# Binding a strand edge on a Microbacterium PKD domain-containing protein

An exposed β-strand poses a two-part chemical problem. Its backbone needs hydrogen-bond partners to replace water, while its side chains, a mixture of hydrophobic and charged groups, need compatible neighbours. The target here, a PKD domain-containing protein from Microbacterium, offers such a strand with loops nearby, and the binder is a 76-residue miniprotein. Structures and outcomes alike come from computation, and no affinity is measured.

Target sequence: MSLLPQATIADVASFAPQPAALSSQPAGFAVAGLPVDFEIAAPQHIAAGTLFELPVTVRFTAEDVVIAPGDGSTLSVAGNARTPASHVYRSRGRFVATATVRYRAEVDLGRGWRPVAGLLDIPTAGYPIEVLEARGTLVDRACNEPPSGPGC

Starting binder: GVTLYPGPPPEEARQGRYFEVVMIGEDQTPETADKVWLVLDDDDELVKAFFSNPELWEAFSEEYVRLLFEMMKAQQ

Backbone model:
């Protein structure tokens, strides 16, 4: 039996999925002081090809997602999380959020799945988000029409 | 209830009471900022209680801003 080289993250990187897309709810904006929900999908990715002159199947599974909202904060969620990542911006402004999906890889060279050491980091494109300051005022049409009554 | 309008509500919905939220961006003032509206149901017991207690208006305003944001999330 010959010894095969152990596959590295670099060896399997060309099999990786396209970058995921980061989005939010509401899309494209948030309100300072209130939670915005970030969303990203990173399903398991399986690809076939050739490695070390042998047929190979490679699968990538998201270990976690690291979100940088653009305000100096960092969020981390598990790769299989089913709930949105919630964040609160503290002041109004324009921010660019990014995320990095960190994949673990496994290879099958014909003898079953074997883990590849390390993680493959795949960043999303920047996601612009505008954070607004909200100020509410109650309007009572009867009180705002001249002349205003005292019970307003 | 409460009905969200991202633009000015219809004339008939504006006959009573509504909550106006000014959404101020980075380069805006309250005067130049966009507005959204929540039309209040006069038959709602919380709305009635609110208008009976003017001292609660600031706290109620904060709750309606929170409600607005949650409604906008749900409409995505």

In the starting model, the binder's second strand pairs with the target from Glu133 to Arg141. An acidic binder loop meets the target's Arg94, and the binder's second helix lies against the target region from Gln25 to Asp37. Each mutant is made from the best design so far and compared with it.

## 1. Glu26→Thr

Glu26→Thr leaves predicted binding essentially unchanged. In the binder's acidic loop, Glu26 packs on the target's Gly93 and forms a salt bridge with Arg94. Threonine gives up that bridge but packs on both residues and hydrogen-bonds to the target's Glu130, while binder Val21 loses contact with Ala134. The gains may offset the losses, and the edit is not kept.

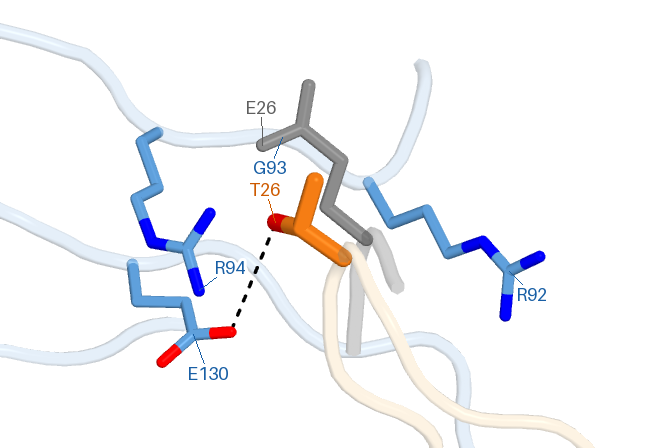
Glu26→Thr near target Arg92, Gly93, Arg94 and Glu130, with the old side chain in gray, the new one in orange and target residues in blue. Here and below, any dashes link polar atoms that lie close in one sampled model; the discussion ignores those that don't recur across predictions.

## 2. Glu20→Asp

Glu20→Asp is predicted to destabilize the complex. Glu20 belongs to the binder's pairing strand and bonds backbone to backbone with the target's Thr137. The mutant has no reliable pose, so its contacts cannot explain the loss. Aspartate keeps the charge but is shorter and generally less comfortable in a strand, which may matter here. Glu20 stays.

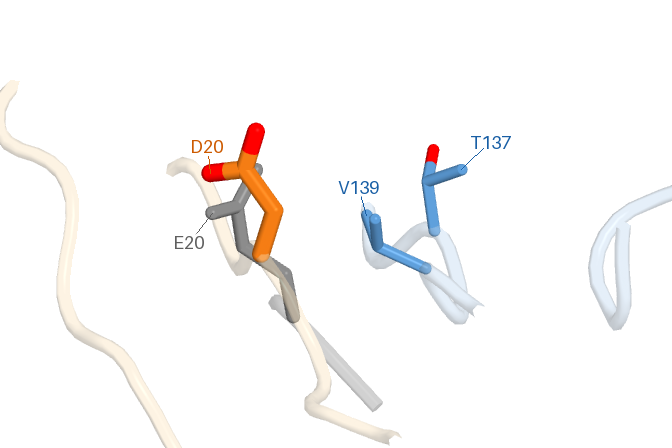
Glu20→Asp with target Thr137 and Val139.

## 3. Pro30→Glu

With Pro30→Glu, the modelled interaction is about as strong as before. The binder's loop proline only grazes the target's Arg135, whereas glutamate forms a salt bridge with it. A peripheral ion pair may gain little over leaving both charges in water. The edit is set aside.

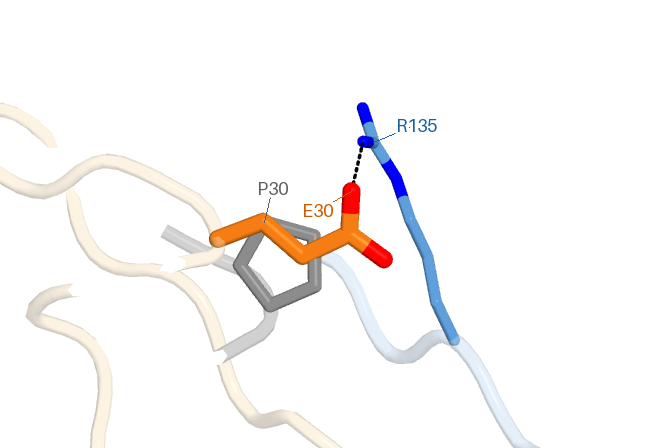
Pro30→Glu beside target Arg135.

## 4. Arg17→Lys

Arg17→Lys comes out level in the prediction. Near the start of the pairing strand, the binder's arginine packs on the target's Asp140 and forms a salt bridge with it. Lysine keeps the packing and loses the bridge, suggesting that this ion pair contributes little. The starting design remains the best design so far.

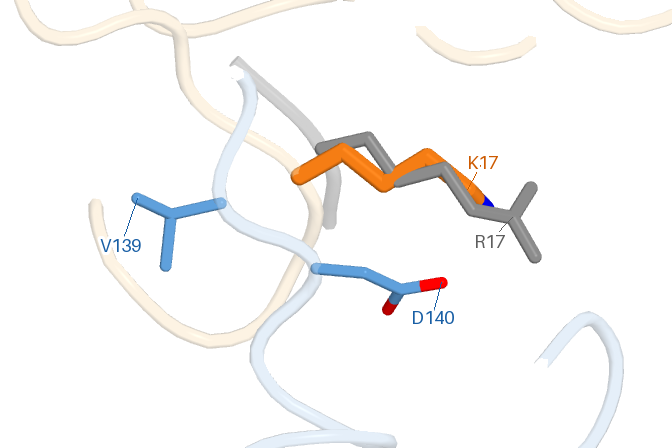
Arg17→Lys with target Val139 and Asp140.

## 5. Phe69→Leu

Phe69→Leu performs about the same in silico. From the binder's second helix, phenylalanine packs on the target's Pro26, Ala30, Val31, Leu34 and Pro35, while the smaller leucine holds no lasting contact. Binder Lys73 also loses its salt bridge with Asp37, and Gln76 leaves Pro26. On the binder strand, Glu20 and Val22 gain packing on the target's Val139 and Arg135, respectively, which may compensate. The edit is not adopted.

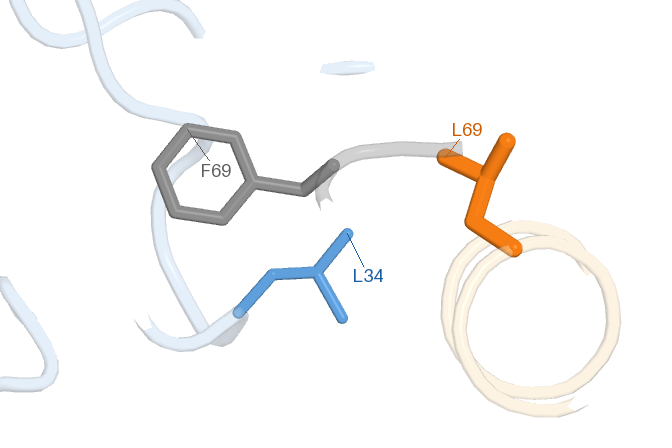
Phe69→Leu near target Leu34, with the old binder superimposed on the new pose.

## 6. Phe19→Tyr

Predicted binding is little changed by Phe19→Tyr. This binder strand residue packs on the target's Gly136, Thr137 and Leu138, and tyrosine retains the latter two. Binder Val21 loses contact with Ala134, and Lys73 loses its hydrogen bond to the Pro35 backbone. The shared aromatic ring probably supplies the useful packing. Phe19 is retained.

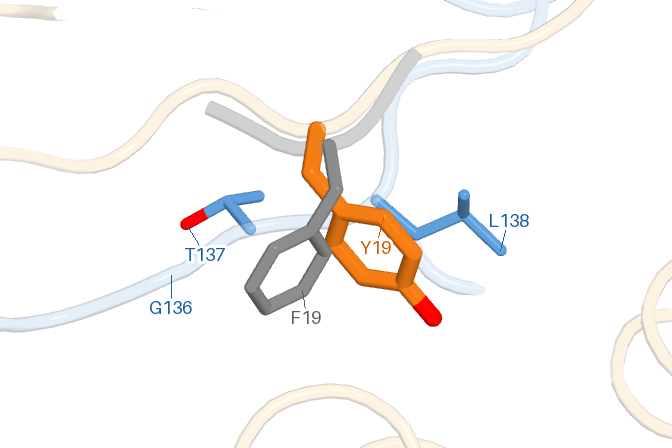
Phe19→Tyr with target Gly136, Thr137 and Leu138.

## 7. Gln28→Asp

Gln28→Asp neither stabilizes nor destabilizes the predicted complex appreciably. Both versions of this binder loop residue merely brush the target's Arg92, so the added negative charge finds no salt bridge. Binder Phe19 and Val21 lose their packing on Gly136 and Ala134, respectively, without evident cost. The edit is dropped.

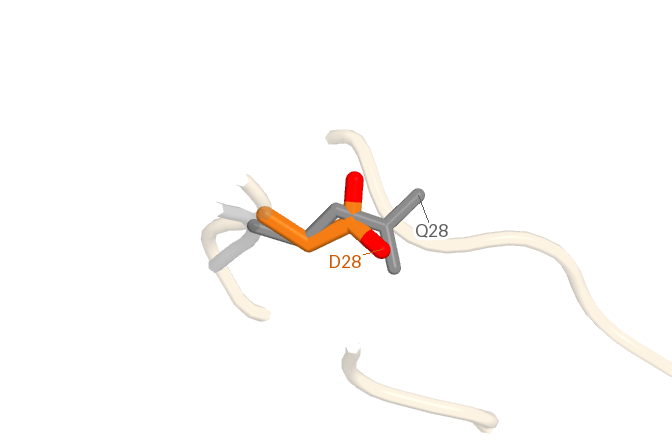
Gln28→Asp, with no target residue close enough to draw.

## 8. Val21→Met

With Val21→Met, the modelled interaction gets weaker. Valine sits in the middle of the binder's pairing strand and packs on the target's Ala134. The mutant cannot be placed with confidence, so any reason is an inference: a long, flexible methionine may fit less well than compact, β-branched valine, which also favors strand geometry. Val21 stays.

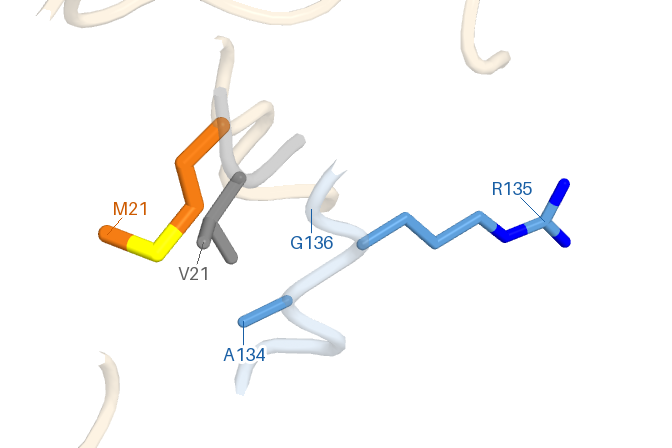
Val21→Met with target Ala134, Arg135 and Gly136.

## 9. Val22→Pro

Val22→Pro is predicted to stabilize the complex. Both residues bond backbone to backbone with the target's Arg135, and since proline has no amide hydrogen, it must do so through its carbonyl. Binder Val21 gains packing on Gly136 and Val65 on Ala134, while Lys73 loses its bond to the Pro35 backbone.

Proline often disrupts strands, but here its ring may hold the backbone in a shape suited to pairing. This mutant becomes the best design so far.

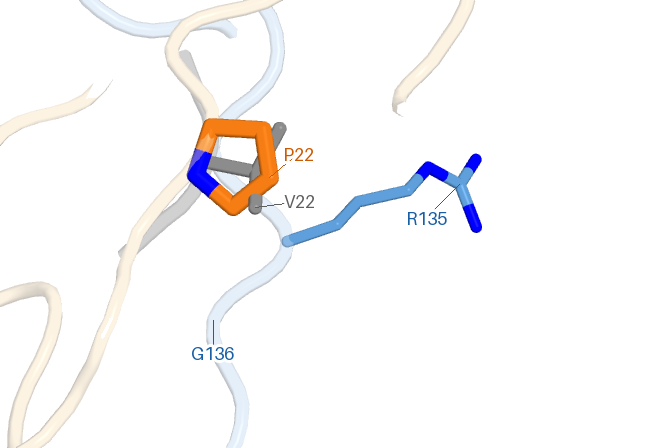
Val22→Pro with target Arg135 and Gly136.

## 10. Trp57→Tyr

Trp57→Tyr comes out far behind in the prediction. In the Pro22 design, this tryptophan in the binder's first helix packs on the target's Leu138. No dependable pose emerges for the mutant. The smaller, hydroxyl-bearing ring may cover the leucine poorly or support the binder's own fold less well. Trp57 is retained.

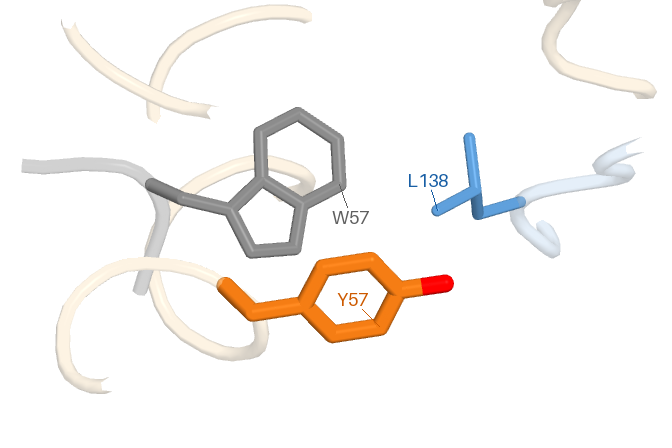
Trp57→Tyr near target Leu138, with the mutant superimposed on the earlier design's pose.

## 11. Glu20→Gln

Glu20→Gln sharply reduces predicted binding. Glutamine could in principle make the same backbone bond to the target's Thr137, yet the mutant's placement is uncertain, and contacts offer no explanation. Aspartate kept the charge and glutamine keeps the length, and both fall behind their parent designs. This binder position may therefore need both properties, and Glu20 stays.

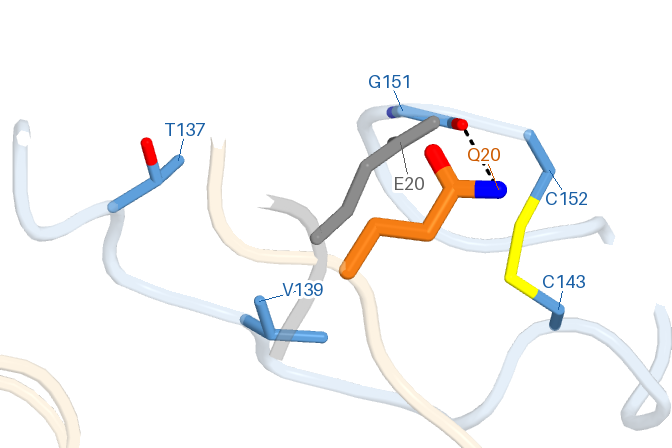
Glu20→Gln with target Thr137, Val139, Cys143, Gly151 and Cys152.

## 12. Met23→Gln

Met23→Gln underperforms by a wide margin in silico. From the binder's pairing strand, methionine packs on the target's Leu132 and Ala134, and the mutant yields no trustworthy pose. Glutamine is similar in size, so polarity is the likely problem: its amide would shed water to face side chains that cannot hydrogen-bond. The edit is rejected.

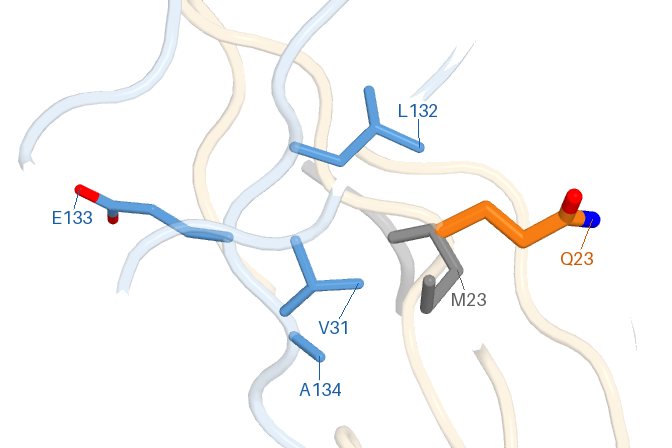
Met23→Gln near target Val31, Leu132, Glu133 and Ala134, with the mutant superimposed on the earlier design's pose.

## 13. Asn53→Ser

With Asn53→Ser, the modelled interaction gets much stronger. Neither residue makes a lasting target contact from this binder loop, just before the first helix, but the pose shifts. Binder Glu55 and Leu56 now pack on the target's Phe29, and Leu56 also reaches Leu132. Meanwhile binder Trp57, Val65 and Arg66 leave Leu138, Ala134 and Leu34, respectively.

The effect appears indirect. Serine may change how the helix begins, letting it settle on a hydrophobic patch. This mutant, carrying Pro22 and Ser53, is now the best design so far.

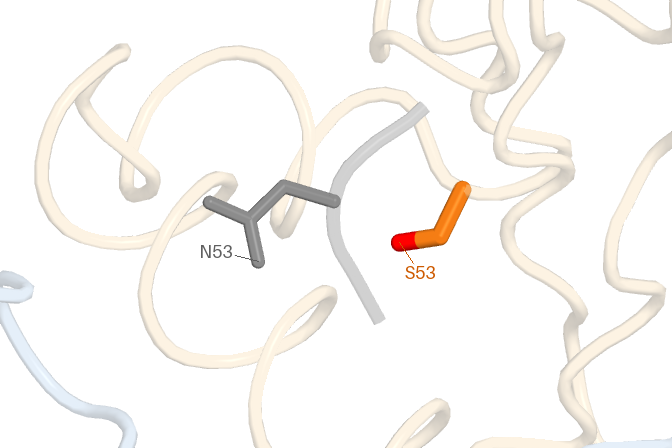
Asn53→Ser, with the old binder superimposed on the new pose and no target residue close enough to draw.

## 14. Arg17→Phe

Arg17→Phe leaves predicted binding about where it was. The salt bridge with the target's Asp140 disappears, but the ring packs on Asp140 and Leu138, and binder Gln28 gains a backbone hydrogen bond to Arg92. As with lysine, the ion pair seems dispensable when packing remains. The edit is not carried forward.

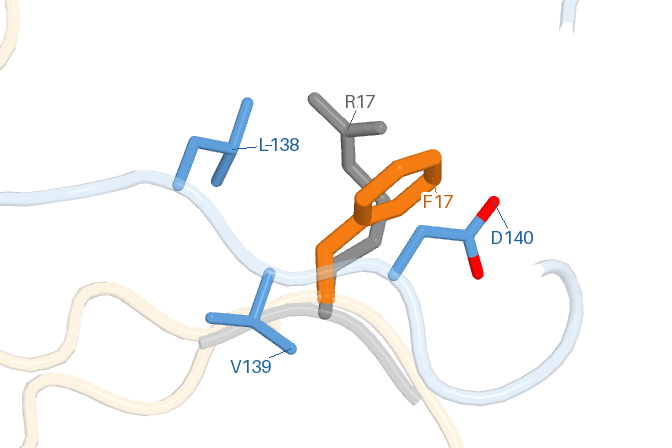
Arg17→Phe with target Leu138, Val139 and Asp140.

## 15. Ile24→Leu

Ile24→Leu ties with the best design so far in silico. At the end of the binder's pairing strand, both isomers bond to the backbone of the target's Glu133 and pack on Arg135, but leucine trades packing on Glu133 for Arg92. Binder Gly25 and Gln28 gain backbone hydrogen bonds to Arg92, while Gln75 loses its bond to Ala134. These exchanges appear to balance, and Ile24 stays.

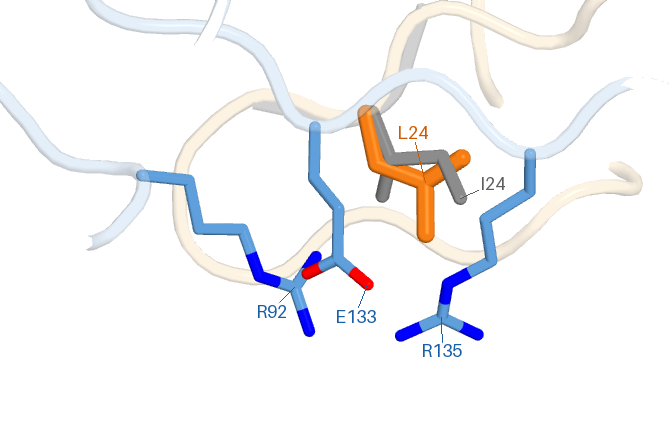
Ile24→Leu with target Arg92, Glu133 and Arg135.

## 16. Glu55→Met

Glu55→Met makes no clear difference to the modelled interaction. Either side chain packs on the target's Phe29 from the binder's first helix. Glutamate's methylene groups may already provide the useful contact, leaving little for a more hydrophobic residue to add. The edit is not kept.

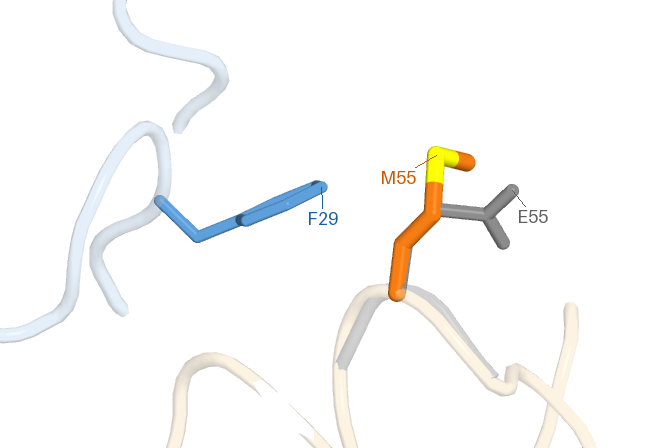
Glu55→Met beside target Phe29.

## What the target wants from a binder

The best design overall carries Val22→Pro and Asn53→Ser. It comes out far ahead of the start in the prediction, and its interface is modelled with confidence.

Final binder: GVTLYPGPPPEEARQGRYFEVPMIGEDQTPETADKVWLVLDDDDELVKAFFSSPELWEAFSEEYVRLLFEMMKAQQ

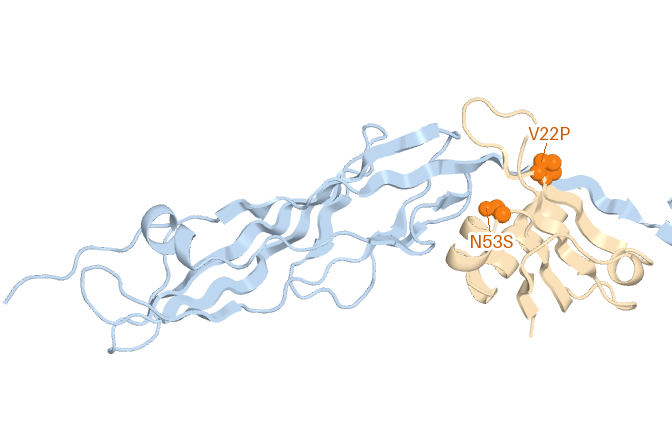
The final complex, with the target in pale blue, the binder in pale orange and the side chains that differ from the start as orange spheres.

The predictions favor a paired strand at the centre of the interface. Binder Gly16, Tyr18, Glu20, Pro22 and Ile24 bond to the backbones of the target's Arg141, Val139, Thr137, Arg135 and Glu133, respectively. Along this strand they favor glutamate at 20, compact valine at 21, proline at 22 and hydrophobic methionine at 23. Either tested aromatic ring serves at 19, and either aliphatic isomer at 24.

They also favor hydrophobic cover beside the strand. With serine at 53, binder Leu56 lies on the target's Phe29 and Leu132, while Phe60, Tyr64, Leu67 and Met71 together cover Pro26, Val31, Gly33, Leu34 and Pro35. These contacts are modelled but not individually tested.

Peripheral salt bridges seem less important, since removing one at binder position 17 or 26, or adding one at 30, changes little. The predictions argue against shortening or neutralizing Glu20, lengthening Val21 to methionine and putting a polar amide at 23. They also disfavor tyrosine in place of Trp57, although that edit is tested only before the pose shifts.